# Editing a nanobody against a bacterial HTH merR-type domain-containing protein

The target was a bacterial HTH merR-type domain-containing protein.

Target sequence: MFSDDTTPVYAISVAAQLAGLHPQTLRQYDKLGLVSPQRTNGRNRLYSARDIARLQEVADLSAAGVSLEGIRRVLELQAEVERLRDEIETFTREKRSTALVLWNPSRRRGA

Starting nanobody, numbered sequentially along its chain: QVQLVESGGGSVQAGGSLRLSCAASGNTSILKQMGWFRQGPGKEREGVASIVPLVGETYYTDSVKGRFTISQDNAKNTIYLQMNSLKPEDTAMYFCAGAKKFTGSVLSASDVDYWGRGTQVTVSS

Predicted starting complex, target first:
């Protein structure tokens, strides 16, 4: 399974319009490490649909009066949740792979 | 404030086609995504197709993919739903929807900020 929402496709001007922000705000958020777009071949900044969702969330928190440090902590917690979800998926995949290898007849030596 | 007005509903035999229109008026620049929902008798309202006006990207549910096409005319602030190969199960009230936030997928009802009043589509056997 793949997800198109992580594919970097939007230039900064388009991403800013979709997020309802100015491009300078996107550059500021990138500089501060709050939302950082991927670079295609290390050159062009391209935002994914998921990045735009994060931009919208940061803007909402800012408009609600959440401090910059509060916003940073929310984003850090979200990243940790994603990491833990990925770890669970990997653990599940490794468990399935280990079980297959243990019962696979081609693995037995000296049989 | 945004107003959405649907038109183009009606009755058609199975296998037929209809084209729905939704004209948006008011402060339409706040809409980041638009789409079509439908609600059949005794069923919950479900999103069927969405479009991102700024970039023209479209999204469809599996049940309509290949049969329905969402499109837009930005000069008229209007979106369309071309419905081909209609089936009786497509019978529903069809609603235009607008969202202030970009989702990058078919809109869910919770994403919607503005609803049209709906237009009836009836597909007979």
């Amino acid at each position: 399974m793949f997800s198109d929402d992580t594919t970097p496709v939007y230039a900064i001007s388009v991403a800013a319009q979709l997020a309802g922000l100015h491009p300078q705000t996107l550059r500021q958020y990138d500089k501060l490490g709050l939302v950082s777009p991927q670079r295609t071949n290390g050159r062009n900044r391209l935002y994914s649909a998921r990045d735009i969702a994060r931009l919208q969330e940061v803007a909402d928190l800012s408009a609600a009066g959440v401090s910059l440090e509060g916003i940073r902590r929310v984003l850090e917690l979200q990243a940790e949740v994603e990491r833990l979800r990925d770890e669970i998926e990997t653990f599940t995949r490794e468990k399935r792979s280990t079980a297959l290898v243990l019962w696979n007849p081609s693995r037995r030596r000296g049989a | 404030q945004v107003q959405l007005v649907e038109s183009g509903g009606g009755s058609v035999q199975a296998g037929g086609s209809l084209r729905l229109s939704c004209a948006a008026s008011g402060n339409t620049s706040i809409l980041k995504q638009m789409g079509w929902f439908r609600q059949g008798p005794g069923k919950e309202r479900e999103g069927v197709a969405s479009i991102v006006p700024l970039v023209g990207e479209t999204y469809y549910t599996d049940s309509v993919k290949g049969r329905f096409t969402i499109s837009q005319d930005n000069a008229k602030n209007t979106i369309y739903l071309q419905m081909n190969s209609l089936k009786p199960e497509d019978t529903a009230m069809y609603f235009c929807a607008g969202a202030k936030k970009f989702t990058g997928s078919v809109l869910s009802a919770s994403d919607v900020d503005y609803w049209g009043r709906g237009t009836q589509v009836t597909v007979s056997s």

All structures and binding effects described here, however plausible, were predicted rather than measured.

## 1. E57->G and F102->G

Binder E57 in CDR2 hydrogen-bonded to and lay against target Y10. Binder F102 in CDR3 nestled among target Y10, L18, A49 and I52, with a backbone hydrogen bond to Q56. With both changed to glycine, the candidate ranked far lower than its parent, the starting design. No reliable pose emerged, plausibly because both side chains were lost and the loops became more flexible.

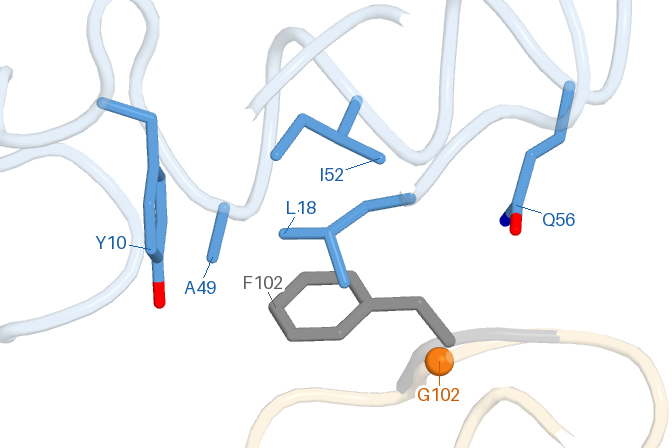
F102->G is overlaid on the parent's pose, with the old side chain gray, the new residue orange, and target Y10, L18, A49, I52 and Q56 blue. These views use one predicted model apiece and draw its polar contacts as dashes; the text counts only contacts that most of the models share.

## 2. L54->V and F102->V

Valine replaced binder L54, which contacted target Q17 and L18 from CDR2, and binder F102, which occupied the largely nonpolar patch around target L18 and I52. The modelled interface deteriorated sharply. The binder could not be placed with confidence; valine, although hydrophobic, may have been too short to reach these surfaces.

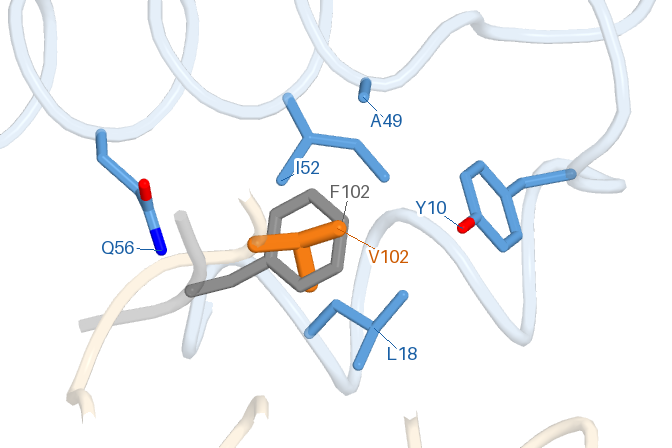
F102->V is shown with target Y10, L18, A49, I52 and Q56.

## 3. G56->A and T103->Y

Neither binder G56 in CDR2 nor T103 in CDR3 touched the target consistently. The edits were predicted to be advantageous, and this candidate became the parent. The new residues made no steady contact either, so contacts did not explain the gain. An effect on loop shape was possible.

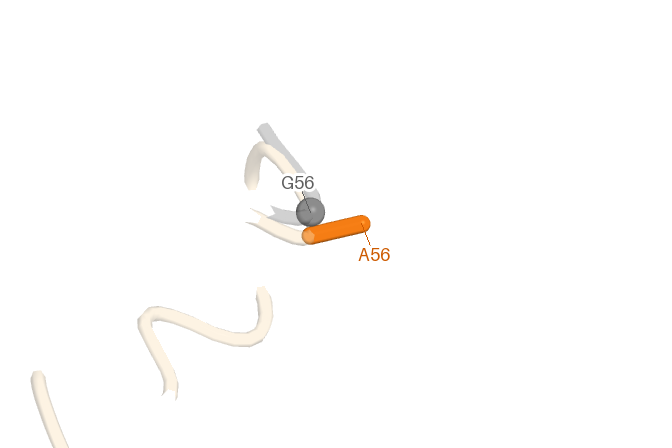
G56->A is shown with no target residue near enough to be drawn.

## 4. K101->R and S108->T

In CDR3, binder K101 rested against target Q56 and formed a salt bridge with D60, while binder S108 had no regular partner. The pair of edits was expected to enhance affinity and was carried forward. R101 kept the lysine's contacts, and T108 gained none. Arginine's broad, charged guanidinium group may have suited the aspartate better, although this candidate did not isolate its effect.

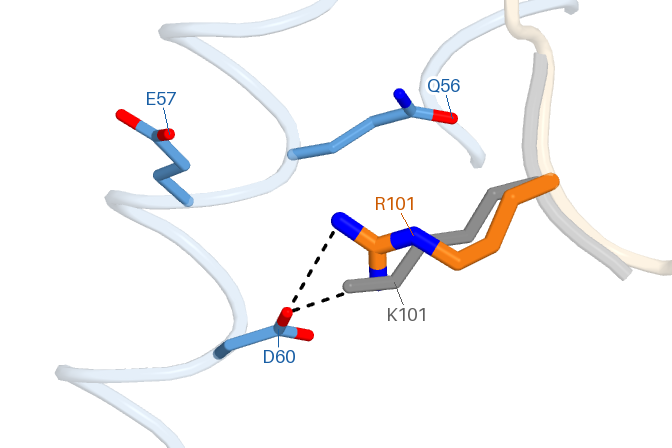
K101->R is shown beside target Q56, E57 and D60.

## 5. V52->A, V55->T and F102->Y

In CDR2, binder V52 grazed target L18 and binder V55 leaned on target Y10; binder F102 sat in the nonpolar patch. Together, the edits were predicted to be severely damaging. No dependable pose was found. Trimming one valine and adding hydroxyl groups at the other positions may have weakened hydrophobic packing.

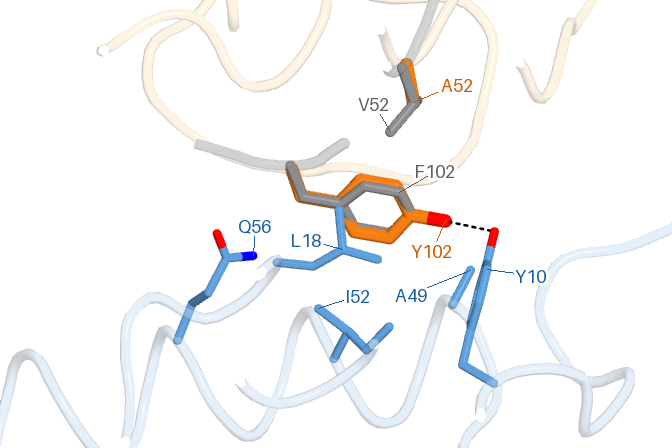
F102->Y and V52->A appear with target Y10, L18, A49, I52 and Q56.

## 6. Y59->F and F102->Y

Binder Y59 in CDR2 only brushed target Y10, whereas binder F102 packed against it. This candidate ranked lower than the parent. Y102 retained target L18, A49, I52 and the backbone bond to Q56, but lost Y10. F59 made no steady contact, and binder E57 also stopped packing against Y10. The added hydroxyl at 102 may have disturbed this cluster, though Y59->F could have contributed.

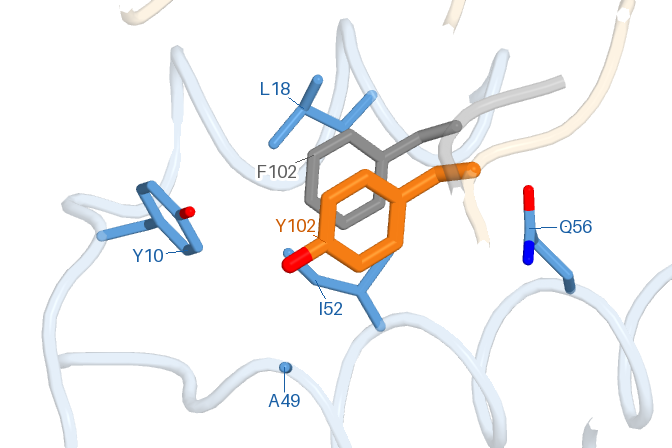
F102->Y is shown among target Y10, L18, A49, I52 and Q56.

## 7. K32->V, E57->Y and R101->I

Binder K32 in CDR1 lay against target L18, binder E57 hydrogen-bonded to target Y10, and binder R101 engaged target Q56 and D60. Replacing these charged residues was expected to reduce affinity greatly. The resulting pose was uncertain. Isoleucine cannot form the D60 salt bridge, which was one likely cost among several.

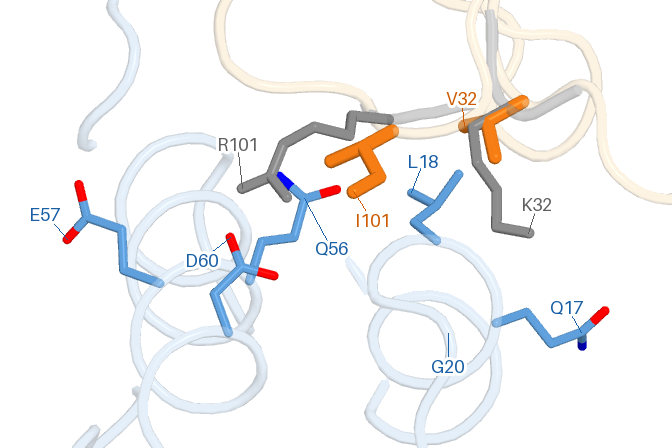
K32->V and R101->I are overlaid on the parent's pose near target Q17, L18, Q56 and D60.

## 8. Q33->I, S105->G and D111->Q

Binder Q33 in CDR1, and S105 and D111 in CDR3, had no lasting contact with the target. After the edits, the modelled interface deteriorated. The replacements made no steady contacts, but binder E57 lost its packing against target Y10, suggesting an indirect effect on loop position.

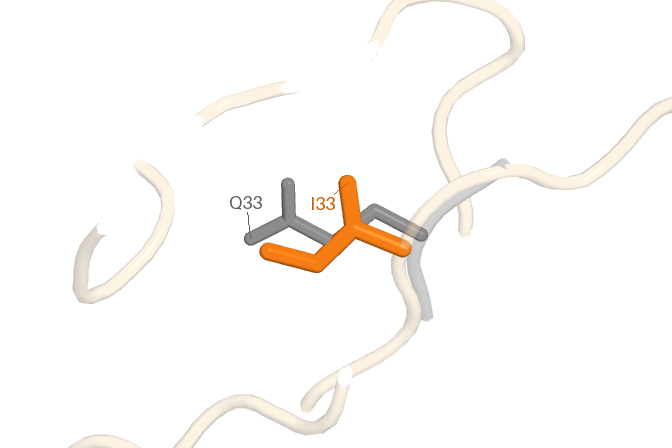
Q33->I is shown with no target residue within drawing range.

## 9. Y59->S, G104->F and S105->G

Binder Y59 lightly touched target Y10, while G104 and S105 in CDR3 had no consistent partners. The candidate ranked higher and became the parent. F104 now packed against target D4, D5 and A49, whereas S59 and G105 made no steady contact. The ring probably helped by extending the interface from A49 onto the target's N-terminal loop, though the other edits may have shared in the gain.

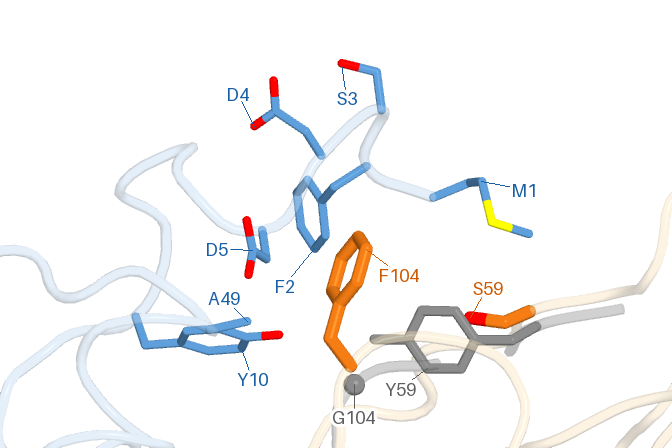
G104->F and Y59->S appear with target residues including D4, D5, Y10 and A49.

## 10. V55->P and F104->L

Binder V55 now grazed target Y10 and V14, and binder F104 covered target D4, D5 and A49. The edits were predicted to be highly damaging. No convincing pose remained. Proline may have distorted CDR2, or leucine may have been a poor substitute for the flat ring.

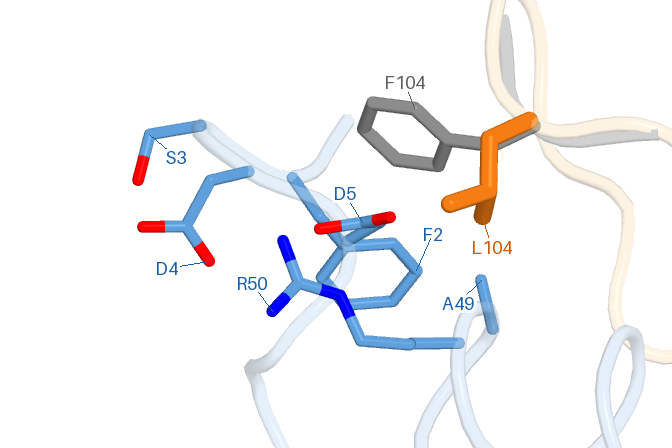
F104->L is overlaid on the parent's pose near target residues including D4, D5, A49 and R50.

## 11. L54->S, S59->R and F102->Y

Binder L54 contacted target V14, Q17 and L18, binder S59 had no steady partner, and binder F102 occupied the nonpolar patch. The modelled interface deteriorated markedly. S54 kept only target Q17, R59 reached target F2, and Y102 hydrogen-bonded to target Y10 instead of packing against it. The new contacts apparently could not make up for the lost hydrophobic packing.

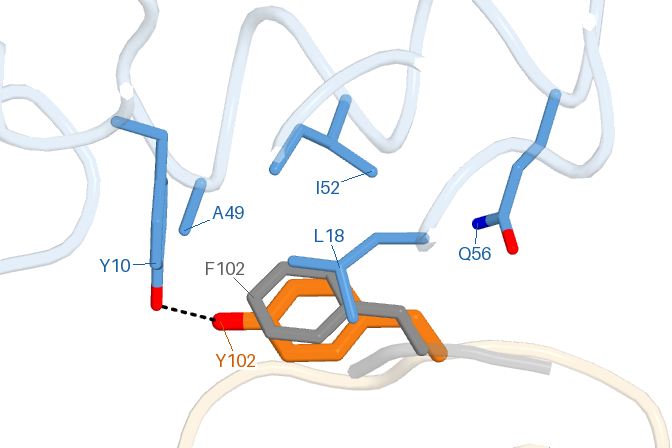
F102->Y is drawn with target Y10, L18, A49, I52 and Q56.

## 12. V52->F and R101->Q

Binder V52 made marginal contact with target L18, while binder R101 lay along target Q56 and paired with D60. This candidate ranked far lower than the parent and gave no trustworthy pose. Neutral glutamine would forfeit the salt bridge, and phenylalanine may have been too bulky for position 52.

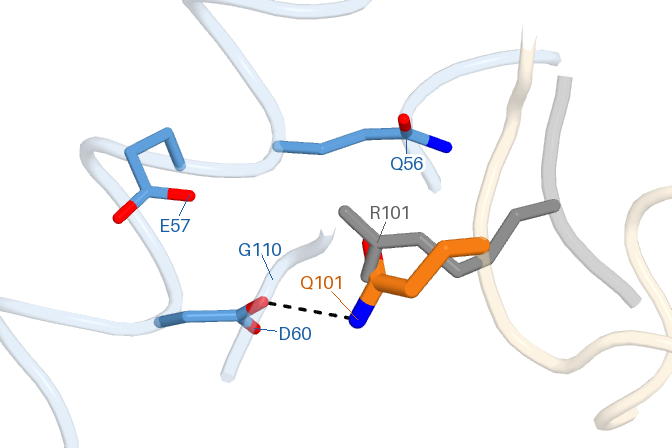
R101->Q is shown with target Q56, E57, D60 and G110.

## 13. K32->H, L54->M and E57->W

Binder K32 and L54 both touched target L18, with L54 also reaching V14 and Q17; binder E57 hydrogen-bonded to target Y10. The combination was expected to reduce affinity substantially. The binder's placement was unresolved, leaving the cause unclear, though exchanging a carboxylate for bulky tryptophan could have disrupted the fit at Y10.

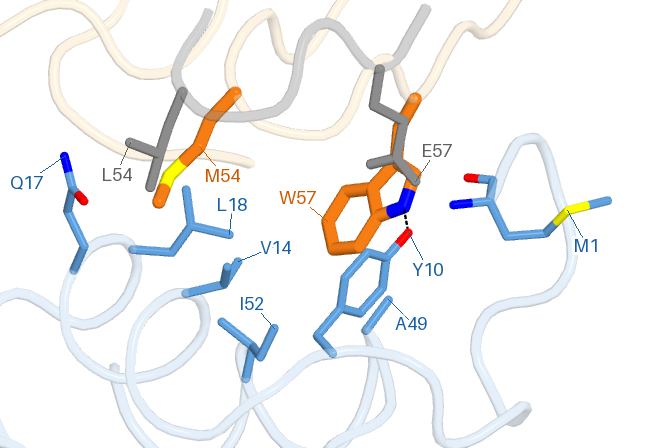
E57->W and L54->M appear with target residues including Y10, V14, Q17 and L18.

## 14. A56->G and F104->G

These edits restored the starting glycines at binder A56, which had no steady contact, and F104, which rested on target D4, D5 and A49. The reversion was predicted to be damaging. Neither glycine engaged the target consistently. This fitted a useful role for the F104 ring, although added flexibility at 56 may also have mattered.

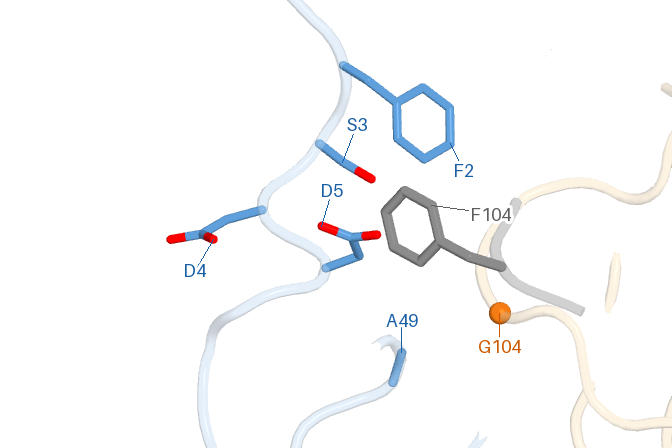
F104->G is shown beside target F2, S3, D4, D5 and A49.

## 15. R101->K and F104->S

Binder R101 contacted target Q56 and D60, and binder F104 contacted target D4, D5 and A49. With lysine and serine in their places, the candidate ranked far lower. K101 preserved the packing and salt bridge, but S104 only skimmed D5 and A49. Loss of the ring's broad surface was the most visible explanation, with a possible further cost from lysine.

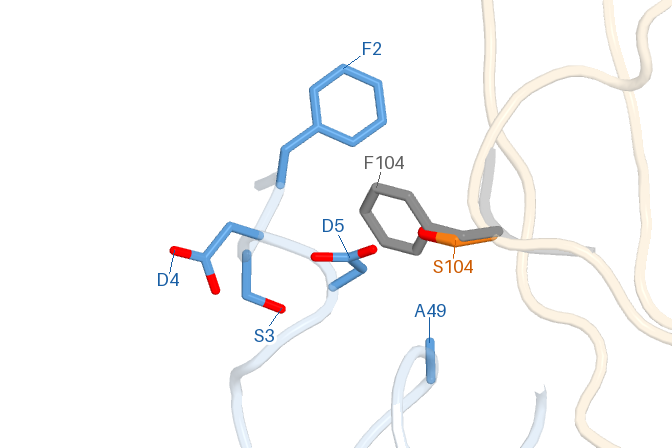
F104->S is drawn with target F2, S3, D4, D5 and A49.

## 16. V55->I, E57->I and R101->K

Binder V55 brushed target Y10 and V14, binder E57 hydrogen-bonded to Y10, and binder R101 paired with target D60. The modelled interface deteriorated severely. Both isoleucines packed against Y10, I57 also reached target F2, and K101 kept the salt bridge. However, the hydrogen bond disappeared and binder F102 lost Y10, suggesting that the added hydrophobic contacts displaced more useful ones.

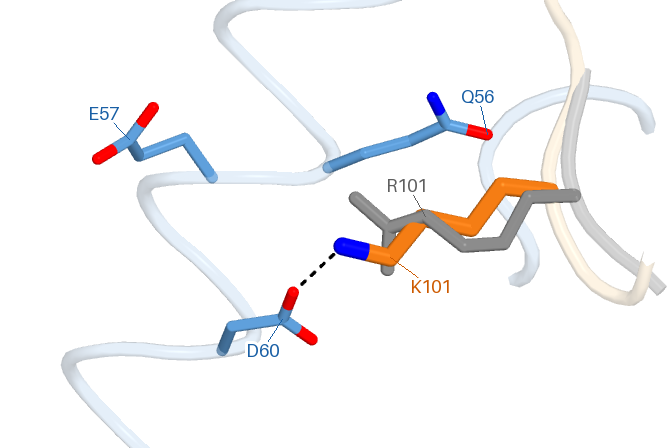
R101->K is shown next to target Q56, E57 and D60.

## 17. L54->I and F104->R

Binder L54 spanned target V14, Q17 and L18, while binder F104 lay against target A49 and the acidic D4 and D5. The edits were expected to reduce affinity sharply. I54 lost V14; R104 kept D5 and A49 and formed a salt bridge with D5, but lost D4. Side-chain shape at one or both positions seemed to matter more than the added charge pair.

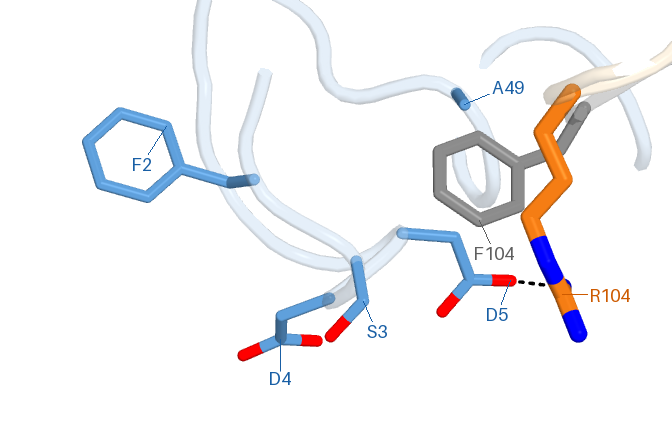
F104->R appears with target F2, S3, D4, D5 and A49.

## 18. L54->Y, T58->S and F102->L

Binder L54 and F102 occupied adjoining surfaces that shared target L18, while binder T58 in CDR2 had no steady contact. The edits were predicted to be strongly damaging. No reliable pose was obtained. Tyrosine may have crowded position 54, and leucine may have underfilled the space left by the ring at 102.

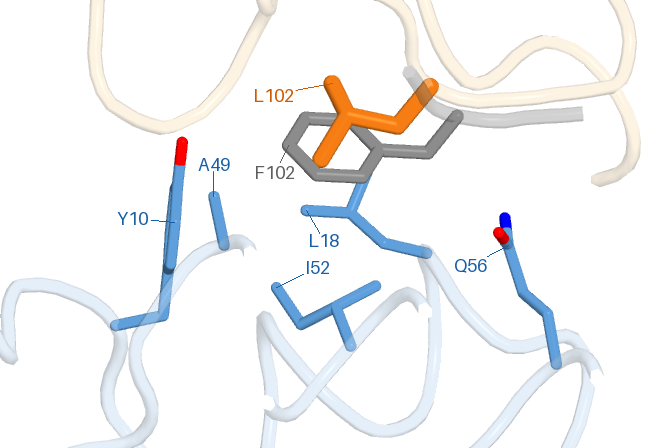
F102->L is shown among target Y10, L18, A49, I52 and Q56.

## The best design and what the predictions favored

Candidate 9 was the best overall, carrying G56->A, Y59->S, K101->R, T103->Y, G104->F, S105->G and S108->T. It ranked far higher than the starting design, and its interface was predicted with moderate confidence.

Final sequence: QVQLVESGGGSVQAGGSLRLSCAASGNTSILKQMGWFRQGPGKEREGVASIVPLVAETSYTDSVKGRFTISQDNAKNTIYLQMNSLKPEDTAMYFCAGAKRFYFGVLTASDVDYWGRGTQVTVSS

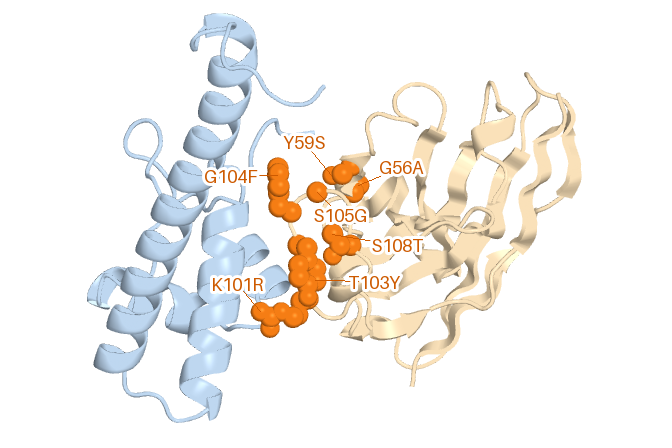
The final complex is shown with the target pale blue, the binder pale orange and side chains differing from the start as orange spheres.

Because edits always came in groups, preferences at single positions remained inferences. In CDR3, the predictions favored phenylalanine at 102 against target Y10, L18, A49 and I52, another at 104 against target D4, D5 and A49, and a positive charge at 101, preferably arginine, facing target D60. In the other loops, they favored leucine at 54 across target V14, Q17 and L18, glutamate at 57 hydrogen-bonded to target Y10 and, more tentatively, lysine at 32 beside target L18.

The predictions disfavored candidates that shrank either phenylalanine, added a hydroxyl at 102, neutralized 101 or reshaped 54. They also weighed against gaining a salt bridge or hydrophobic contact at the expense of existing packing or the hydrogen bond to target Y10.